# Mutating a minibinder against an XRE family regulator

The starting design is an 82-residue, three-helix minibinder that lays its first helix across a methionine-rich surface of an XRE family transcriptional regulator from Coriobacteriia.

Target: MAIKDVLPRLRRERGLTQEDLAKKLFITRQAVSRWETGETAPGIDMTKLIAVTLDVPVTELLEMPEHYCQSCGMMFTAPDQHGHEADGTEVEDFCRWCYDDGAYTYETTMEDMIEDCAPRMAEAMGWTVDESASLLGAVLPTLKRWKKSR

Starting binder: SAAALIFIGYFLAYQALHVADDRKALRRRGGGEEDEELDRRLERELRELEEAMRRFREAVQAGDEERARRIVREVLERLRRR

Modelled complex:
Amino acid sequence: MAIKDVLPRLRRERGLTQEDLAKKLFITRQAVSRWETGETAPGIDMTKLIAVTLDVPVTELLEMPEHYCQSCGMMFTAPDQHGHEADGTEVEDFCRWCYDDGAYTYETTMEDMIEDCAPRMAEAMGWTVDESASLLGAVLPTLKRWKKSR
Amino acid sequence: SAAALIFIGYFLAYQALHVADDRKALRRRGGGEEDEELDRRLERELRELEEAMRRFREAVQAGDEERARRIVREVLERLRRR
């Protein structure tokens, strides 16, 4: 869901008018209004600030696809990307790089996975390692493999 | 929008990581002639993904969101045909 679809709800849940939110972000009410109508969208730095300001995980503000790997977050674009159980049954929730033959393909902690992936993602995207680790740290805890029950 | 570009970049990066992982698994098996040809093919795919990511970064830096999205669509179409 795009930020225009979630921001009005998140703002209202916290009892904030558009003006109230704008003041907290040190911007104009009109900027908030344009985001909520979909006329514009905030940049990455502002999106992180909105998440902190509203006390939500940044993933609630990201446009997550309908179907993605519950271990690494990769969007599924083709059937051959899915993992399989030992009996060959396709697994809907996990990609074959994370889960195959009835088991996770590598045993690791979430923290070690972030440490391994962040430098590679940073190089690929032209981000700093810290920015990439922050994004991974925001996304991975929401996924079924890493999510803690509450 | 900026949120969509972050998301697209995230998946592009993982596509490249996965090709690299496939190459690592292939090399671990110890290869004959067929494995060497597959390794060369995966190497070309990785180089193409790296070039696409470079072009993506340039388009984002230039503010050319439509070009950035087009680059990703081309990558995804190629992956679907494989």
């Amino acid at each position: 869901m795009a930020i225009k679809d979630v921001l009005p709800r998140l703002r209202r849940e916290r009892g904030l008018t558009q003006e109230d939110l704008a003041k907290k972000l040190f911007i104009t009410r009109q900027a908030v209004s344009r985001w909520e109508t979909g006329e514009t969208a905030p940049g990455i730095d502002m999106t992180k600030l909105i998440a902190v300001t509203l006390d939500v995980p940044v993933t609630e503000l990201l446009e997550m696809p309908e179907h993605y790997c519950q271990s690494c977050g990769m969007m599924f674009t083709a059937p051959d990307q899915h993992g399989h159980e030992a009996d060959g049954t396709e697994v809907e929730d996990f990609c074959r790089w994370c889960y195959d033959d009835g088991a996770y393909t590598y045993e690791t902690t979430m923290e070690d996975m972030i440490e391994d992936c962040a430098p590679r993602m940073a190089e690929a995207m032209g981000w700093t390692v810290d920015e990439s680790a922050s994004l991974l740290g925001a996304v991975l805890p929401t996924l079924k493999r890493w999510k803690k029950s509450r | 929008s900026a949120a969509a570009l972050i998301f697209i970049g995230y998946f592009l990066a993982y596509q490249a990581l996965h090709v690299a992982d496939d190459r690592k698994a292939l090399r671990r098996r110890g290869g004959g002639e067929e494995d060497e040809e597959l390794d060369r093919r995966l190497e070309r795919e990785l180089r193409e993904l790296e070039e696409a990511m470079r072009r993506f970064r340039e388009a984002v830096q230039a503010g050319d969101e439509e070009r950035a999205r087009r680059i990703v669509r081309e990558v995804l179409e190629r992956l679907r045909r494989r």

Binder F7, Y10, F11 and Y14 form an aromatic face, while helix 2 rests against target A124 and M125. All structures and binding changes here are computed, not measured. Each trial mutates the parent sequence, the best design so far.

## 1. Y10W and M53F

Q: Is predicted binding lower or higher after Y10W and M53F?

A: Lower, so the parent sequence stays. Binder Y10 hydrogen-bonds to the backbone of target C72, and binder M53 touches target A124. Larger rings may fit poorly, but the variant cannot be placed reliably, and neither mutation is tested alone.

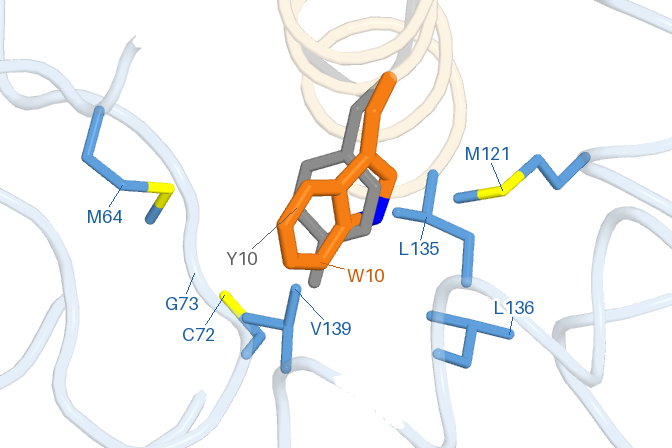
Y10W near target C72, M121 and L136, with the old side chain gray, the new orange and target residues blue. In every panel, a dashed line is a polar contact in that particular model; the description keeps to bonds found in a majority of the models.

## 2. A3L and L17K

Q: With A3L and L17K, would the modelled complex be more or less stable?

A: More stable, and both carry forward. Binder A3 only grazes target P42, whereas L3 rests against target E63. Binder position 17 trades packing against target R120 for a salt bridge with target D116, although binder D21 loses its bridge to R120. Either mutation could supply the gain.

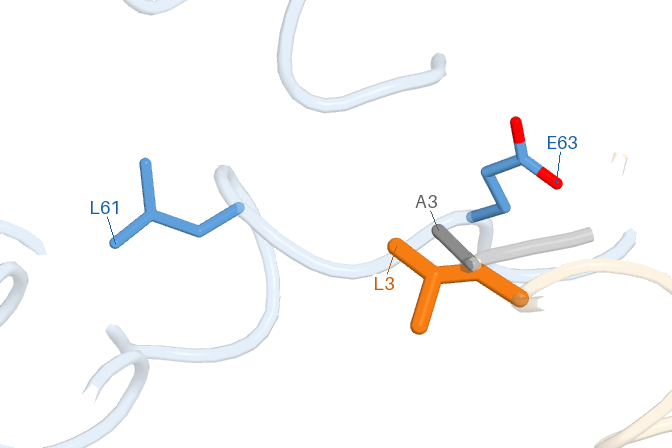
A3L beside target L61 and E63.

## 3. I6H and Q15A

Q: Following I6H and Q15A, how does the binder compare with the parent sequence?

A: It is predicted to bind far worse, and both are dropped. Binder I6 sits against target W127 and L135, while binder Q15 makes little contact. No dependable pose emerges, but polar histidine plausibly suits that greasy patch poorly.

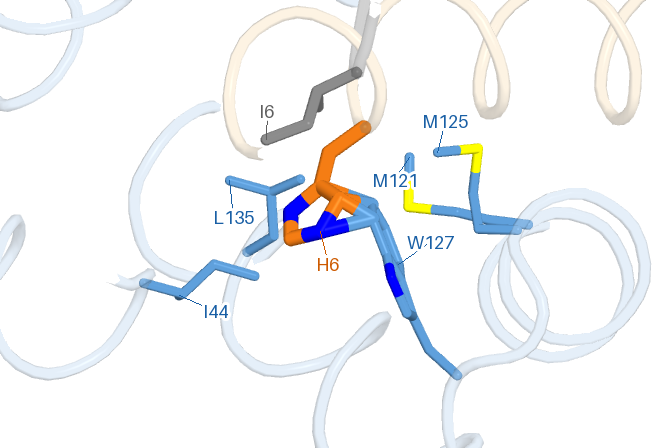
I6H among target M121, W127 and L135.

## 4. A20V

Q: Is the A20V variant expected to bind more tightly or more loosely?

A: Far more loosely, so alanine stays. Binder A20 just brushes target R120. Branched valine may crowd it or strain helix 1, though without a trustworthy pose the contacts cannot say.

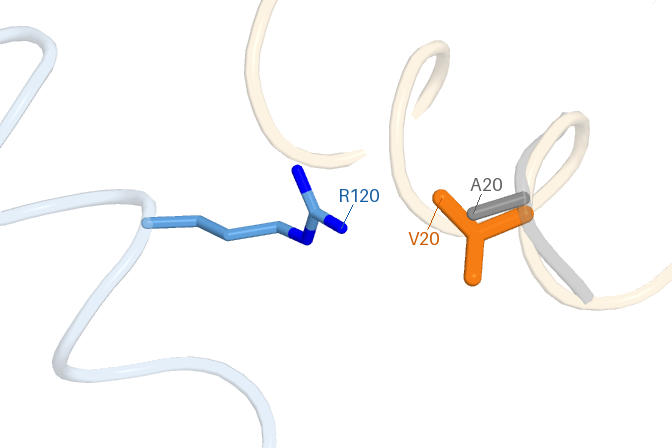
A20V overlaid on the parent pose, beside target R120.

## 5. S1H and D22V

Q: With S1H and D22V, would the modelled binder hold on more firmly?

A: No, far less firmly, and neither is kept. Binder S1 hydrogen-bonds to target E63, and binder D22 to target W97. Valine's side chain cannot make such a bond, which may matter, but the variant's placement is uncertain.

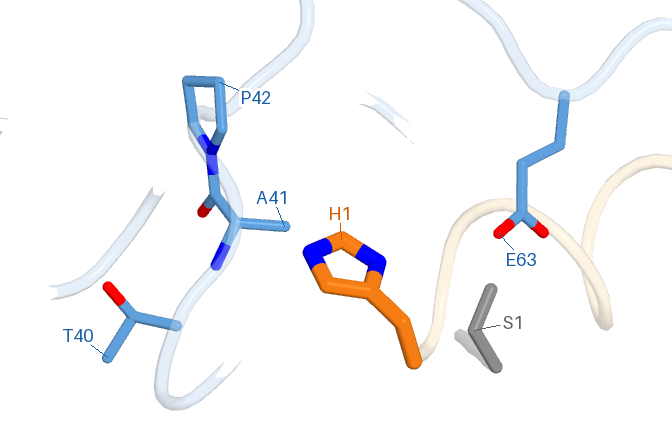
S1H overlaid on the parent pose, near target P42 and E63.

## 6. S1N

Q: Is S1N an upgrade for predicted binding?

A: No, it is a downgrade, so serine stays. At the binder's tip, asparagine loses the hydrogen bond to target E63 and finds no lasting partner. Binder F11 and H18 also lose packing, suggesting a wider shift.

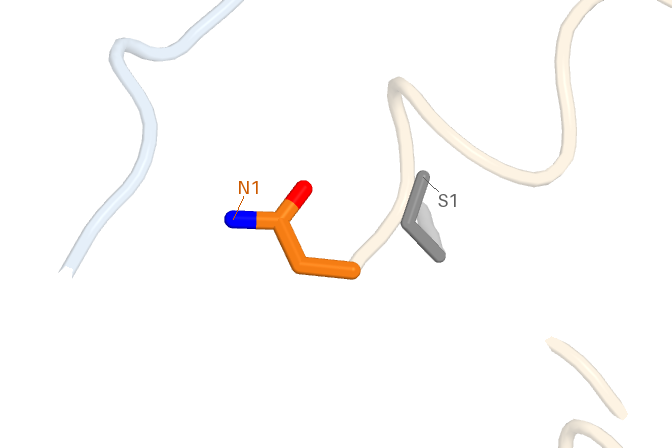
S1N with the parent overlaid on the new pose and no target residue close enough to draw.

## 7. A16W and H18F

Q: Is computed binding lower or higher after A16W and H18F?

A: Much lower, and both are discarded. Binder A16 skims target R120, while binder H18 lies against target M74 and W97. The added bulk may not fit, but no reliable pose confirms this.

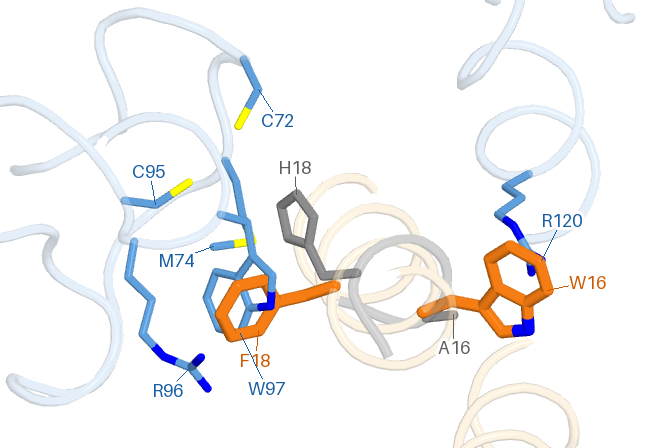
H18F and A16W overlaid on the parent pose, near target M74, W97 and R120.

## 8. I6A and M53V

Q: If I6A and M53V go in, is the predicted complex more or less stable?

A: More stable, and both join the parent sequence. Binder A6 keeps target W127 and exchanges L135 for M121 and M125. On helix 2, V53 keeps target E123 and A124 but leaves R120. Smaller nonpolar side chains may let the helices settle closer, even though binder K17 loses its salt bridge.

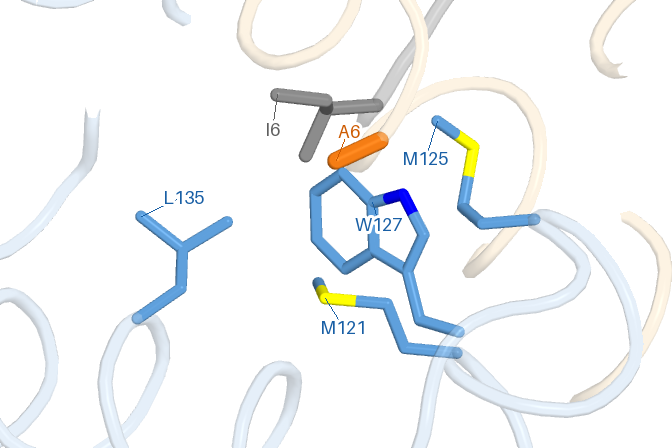
I6A among target M121, M125, W127 and L135.

## 9. Y10I and Q61L

Q: Following Y10I and Q61L, how does predicted binding compare?

A: It is far worse, so neither stays. Binder Y10 reaches among target C72, M74, C117 and M121, whereas binder Q61 hardly meets the target. Losing tyrosine's ring and hydroxyl is the likelier cause, though the variant has no convincing pose.

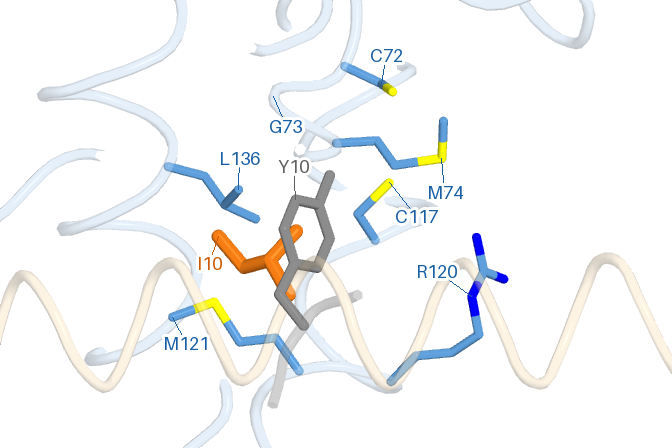
Y10I among target C72, M74, C117 and M121.

## 10. Y10T and H18I

Q: Should the variant with Y10T and H18I bind more tightly or more loosely?

A: Far more loosely, by prediction, and both are dropped. Threonine is probably too short to reach target C72, and isoleucine removes the ring lying against target W97. The pose is unresolved, and either could contribute.

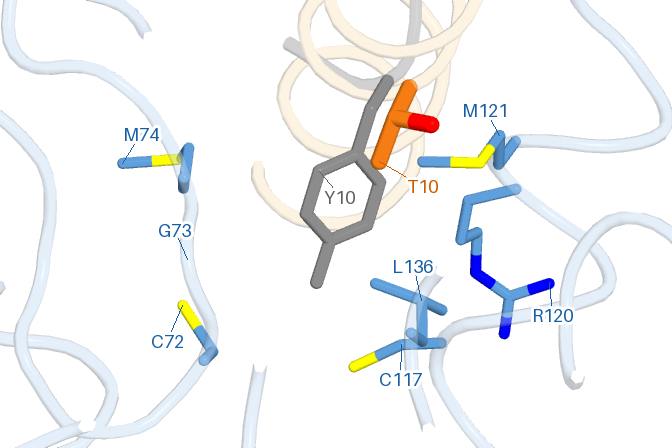
Y10T overlaid on the parent pose, near target C72 and M121.

## 11. I8L

Q: Would I8L give the binder a firmer predicted hold?

A: Yes, and it carries forward. Binder I8 scarcely reaches target M75, but L8 packs against it. Moving the branch outward probably suits both the helix and the flexible methionine. Hydrogen bonds also appear from binder Q15 to target Q81 and binder D22 to target W97.

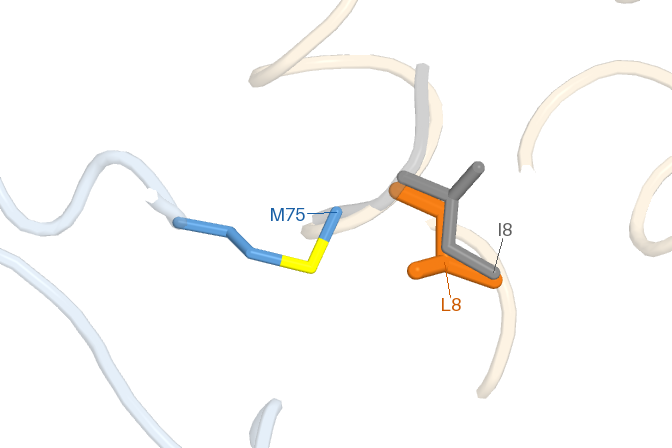
I8L beside target M75.

## 12. F7Y and R69G

Q: Are F7Y and R69G an upgrade for modelled binding?

A: No, they are a large downgrade and are left out. Binder Y7 brings a hydroxyl into a nonpolar site and loses phenylalanine's contacts with target M121 and L136. R69G removes helix 3's salt bridge to target E63 and may loosen that helix. Both plausibly hurt.

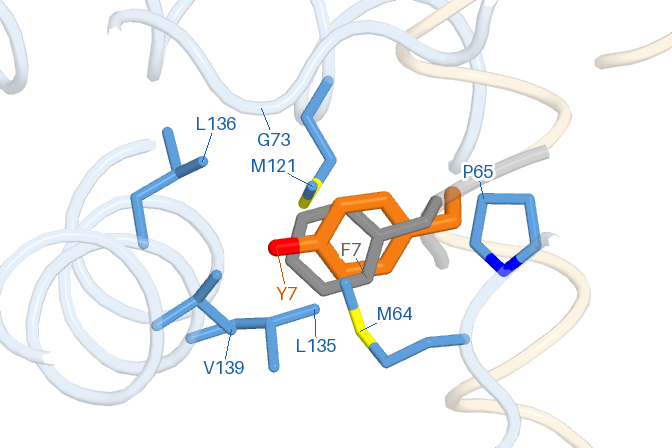
F7Y among target M64, P65, M121 and L136.

## 13. L5H

Q: Is predicted binding lower or higher after L5H?

A: Much lower, so leucine stays. Binder L5 leans on target M125, which histidine only grazes, and binder D22 loses its hydrogen bond to target W97. The methionine appears to prefer a nonpolar neighbor.

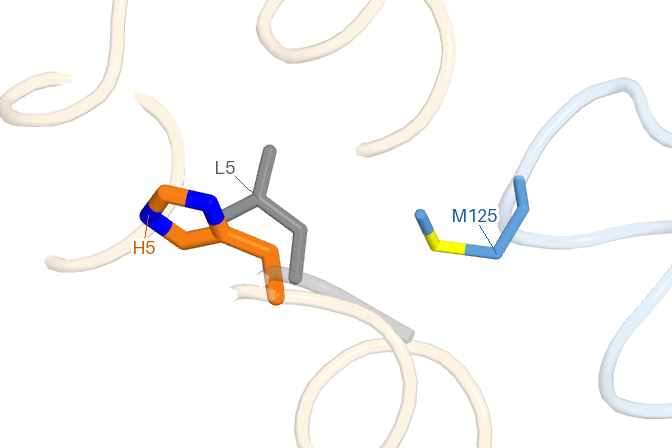
L5H beside target M125.

## 14. D39E and V60M

Q: With D39E and V60M, would the computed complex be more or less stable?

A: About equally stable, and the parent sequence stands. Neither acid at binder position 39 steadily meets the target. Binder M60 loosens valine's contact with target M125, with little apparent net cost.

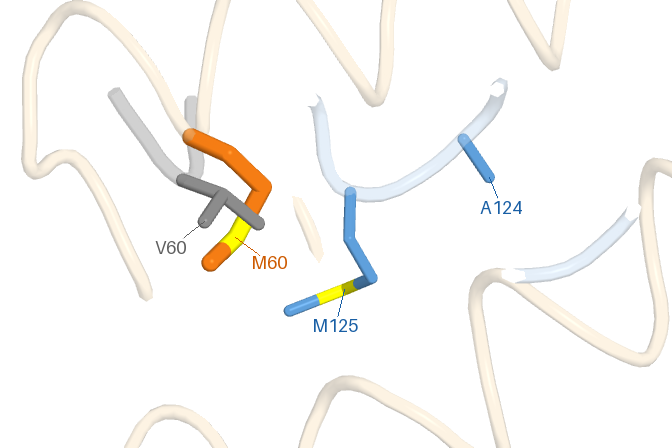
V60M near target A124 and M125.

## 15. Y10F and A13T

Q: Following Y10F and A13T, how does the binder compare with the parent sequence?

A: It is predicted to bind far worse, and neither is kept. Binder F10 still packs but lacks the hydroxyl to bond with target C72. Binder T13 keeps target R120 and adds C117, possibly crowding the ring's site.

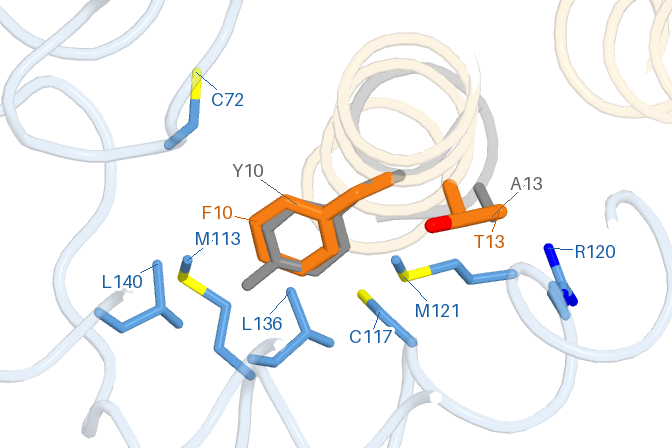
Y10F and A13T near target C72, C117 and R120, with the parent overlaid on the new pose.

## 16. A4K and Y14S

Q: Is the variant with A4K and Y14S expected to bind more tightly or more loosely?

A: More tightly, and both carry forward. Binder S14 gives up tyrosine's packing against target C72 and C117, keeps M74 and hydrogen-bonds to R120. Binder K4 touches target E63 as alanine does, now with a complementary charge. Either could help.

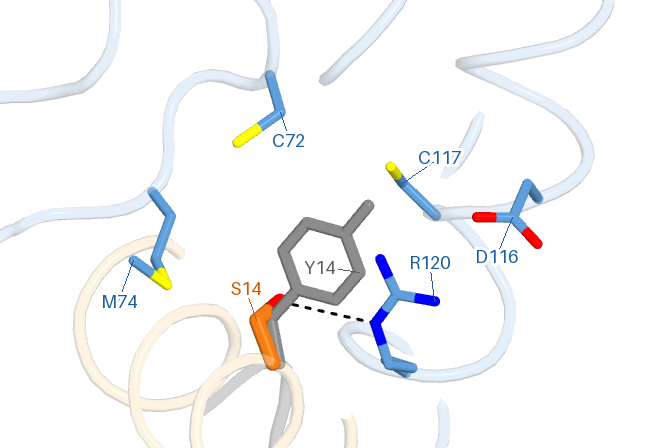
Y14S near target M74, C117 and R120.

## 17. K4F and Y10F

Q: With K4F and Y10F, would the modelled binder hold on more firmly?

A: No, less firmly, so both are dropped. Binder F4 extends from target E63 to M64 and P65, but binder F10 loses target L136 and the bond to C72. Both Y10F variants fall behind, suggesting that the hydroxyl matters, though neither isolates it.

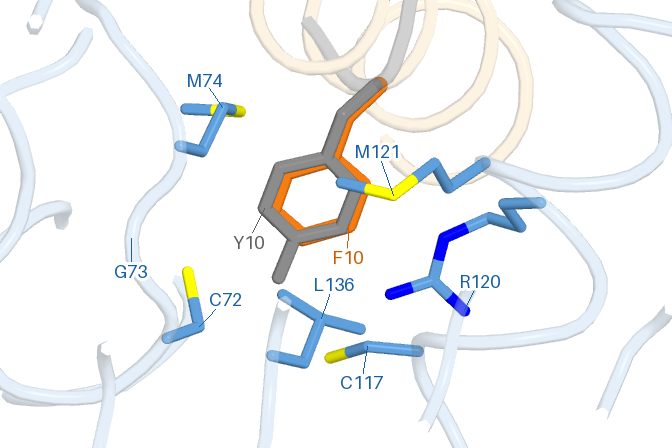
Y10F among target C72, M121 and L136.

## What the target wants

The best design comes from trial 16 and carries A3L, A4K, I6A, I8L, Y14S, L17K and M53V. Its predicted binding is far better than the start's, with a confidently modelled interface.

Final binder: SALKLAFLGYFLASQAKHVADDRKALRRRGGGEEDEELDRRLERELRELEEAVRRFREAVQAGDEERARRIVREVLERLRRR

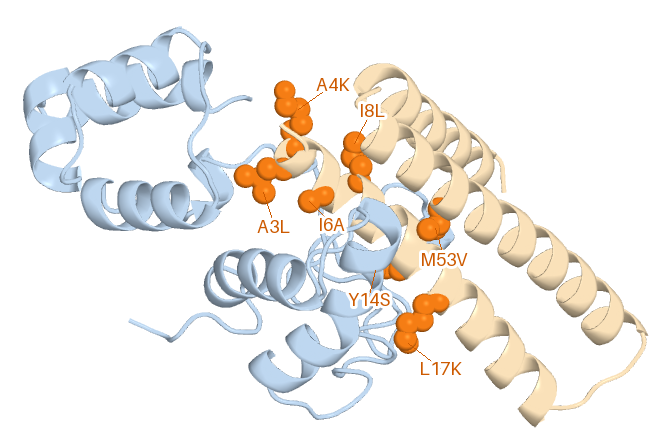
The final complex, with the target pale blue, the binder pale orange and side chains that differ from the start as orange spheres.

The predictions favor an interface carried by binder helix 1, with tyrosine at 10 bonding to the backbone of target C72 and phenylalanine at 7 in the neighboring nonpolar site. Leucines at binder positions 5 and 8 suit target M125 and M75. Smaller side chains at binder 6, 14 and 53 also do well, although each arrives with a second mutation.

Around this core, the favored design pairs binder S14 with target R120, binder H18 and D22 with target W97, and binder R69 with target E63. The predictions argue against replacing binder Y10, placing histidine at 5 or putting valine at 20. Paired mutations also caution against polar rings at 6 and 7, extra bulk at 16 and 18, and removing the charges at 22 and 69.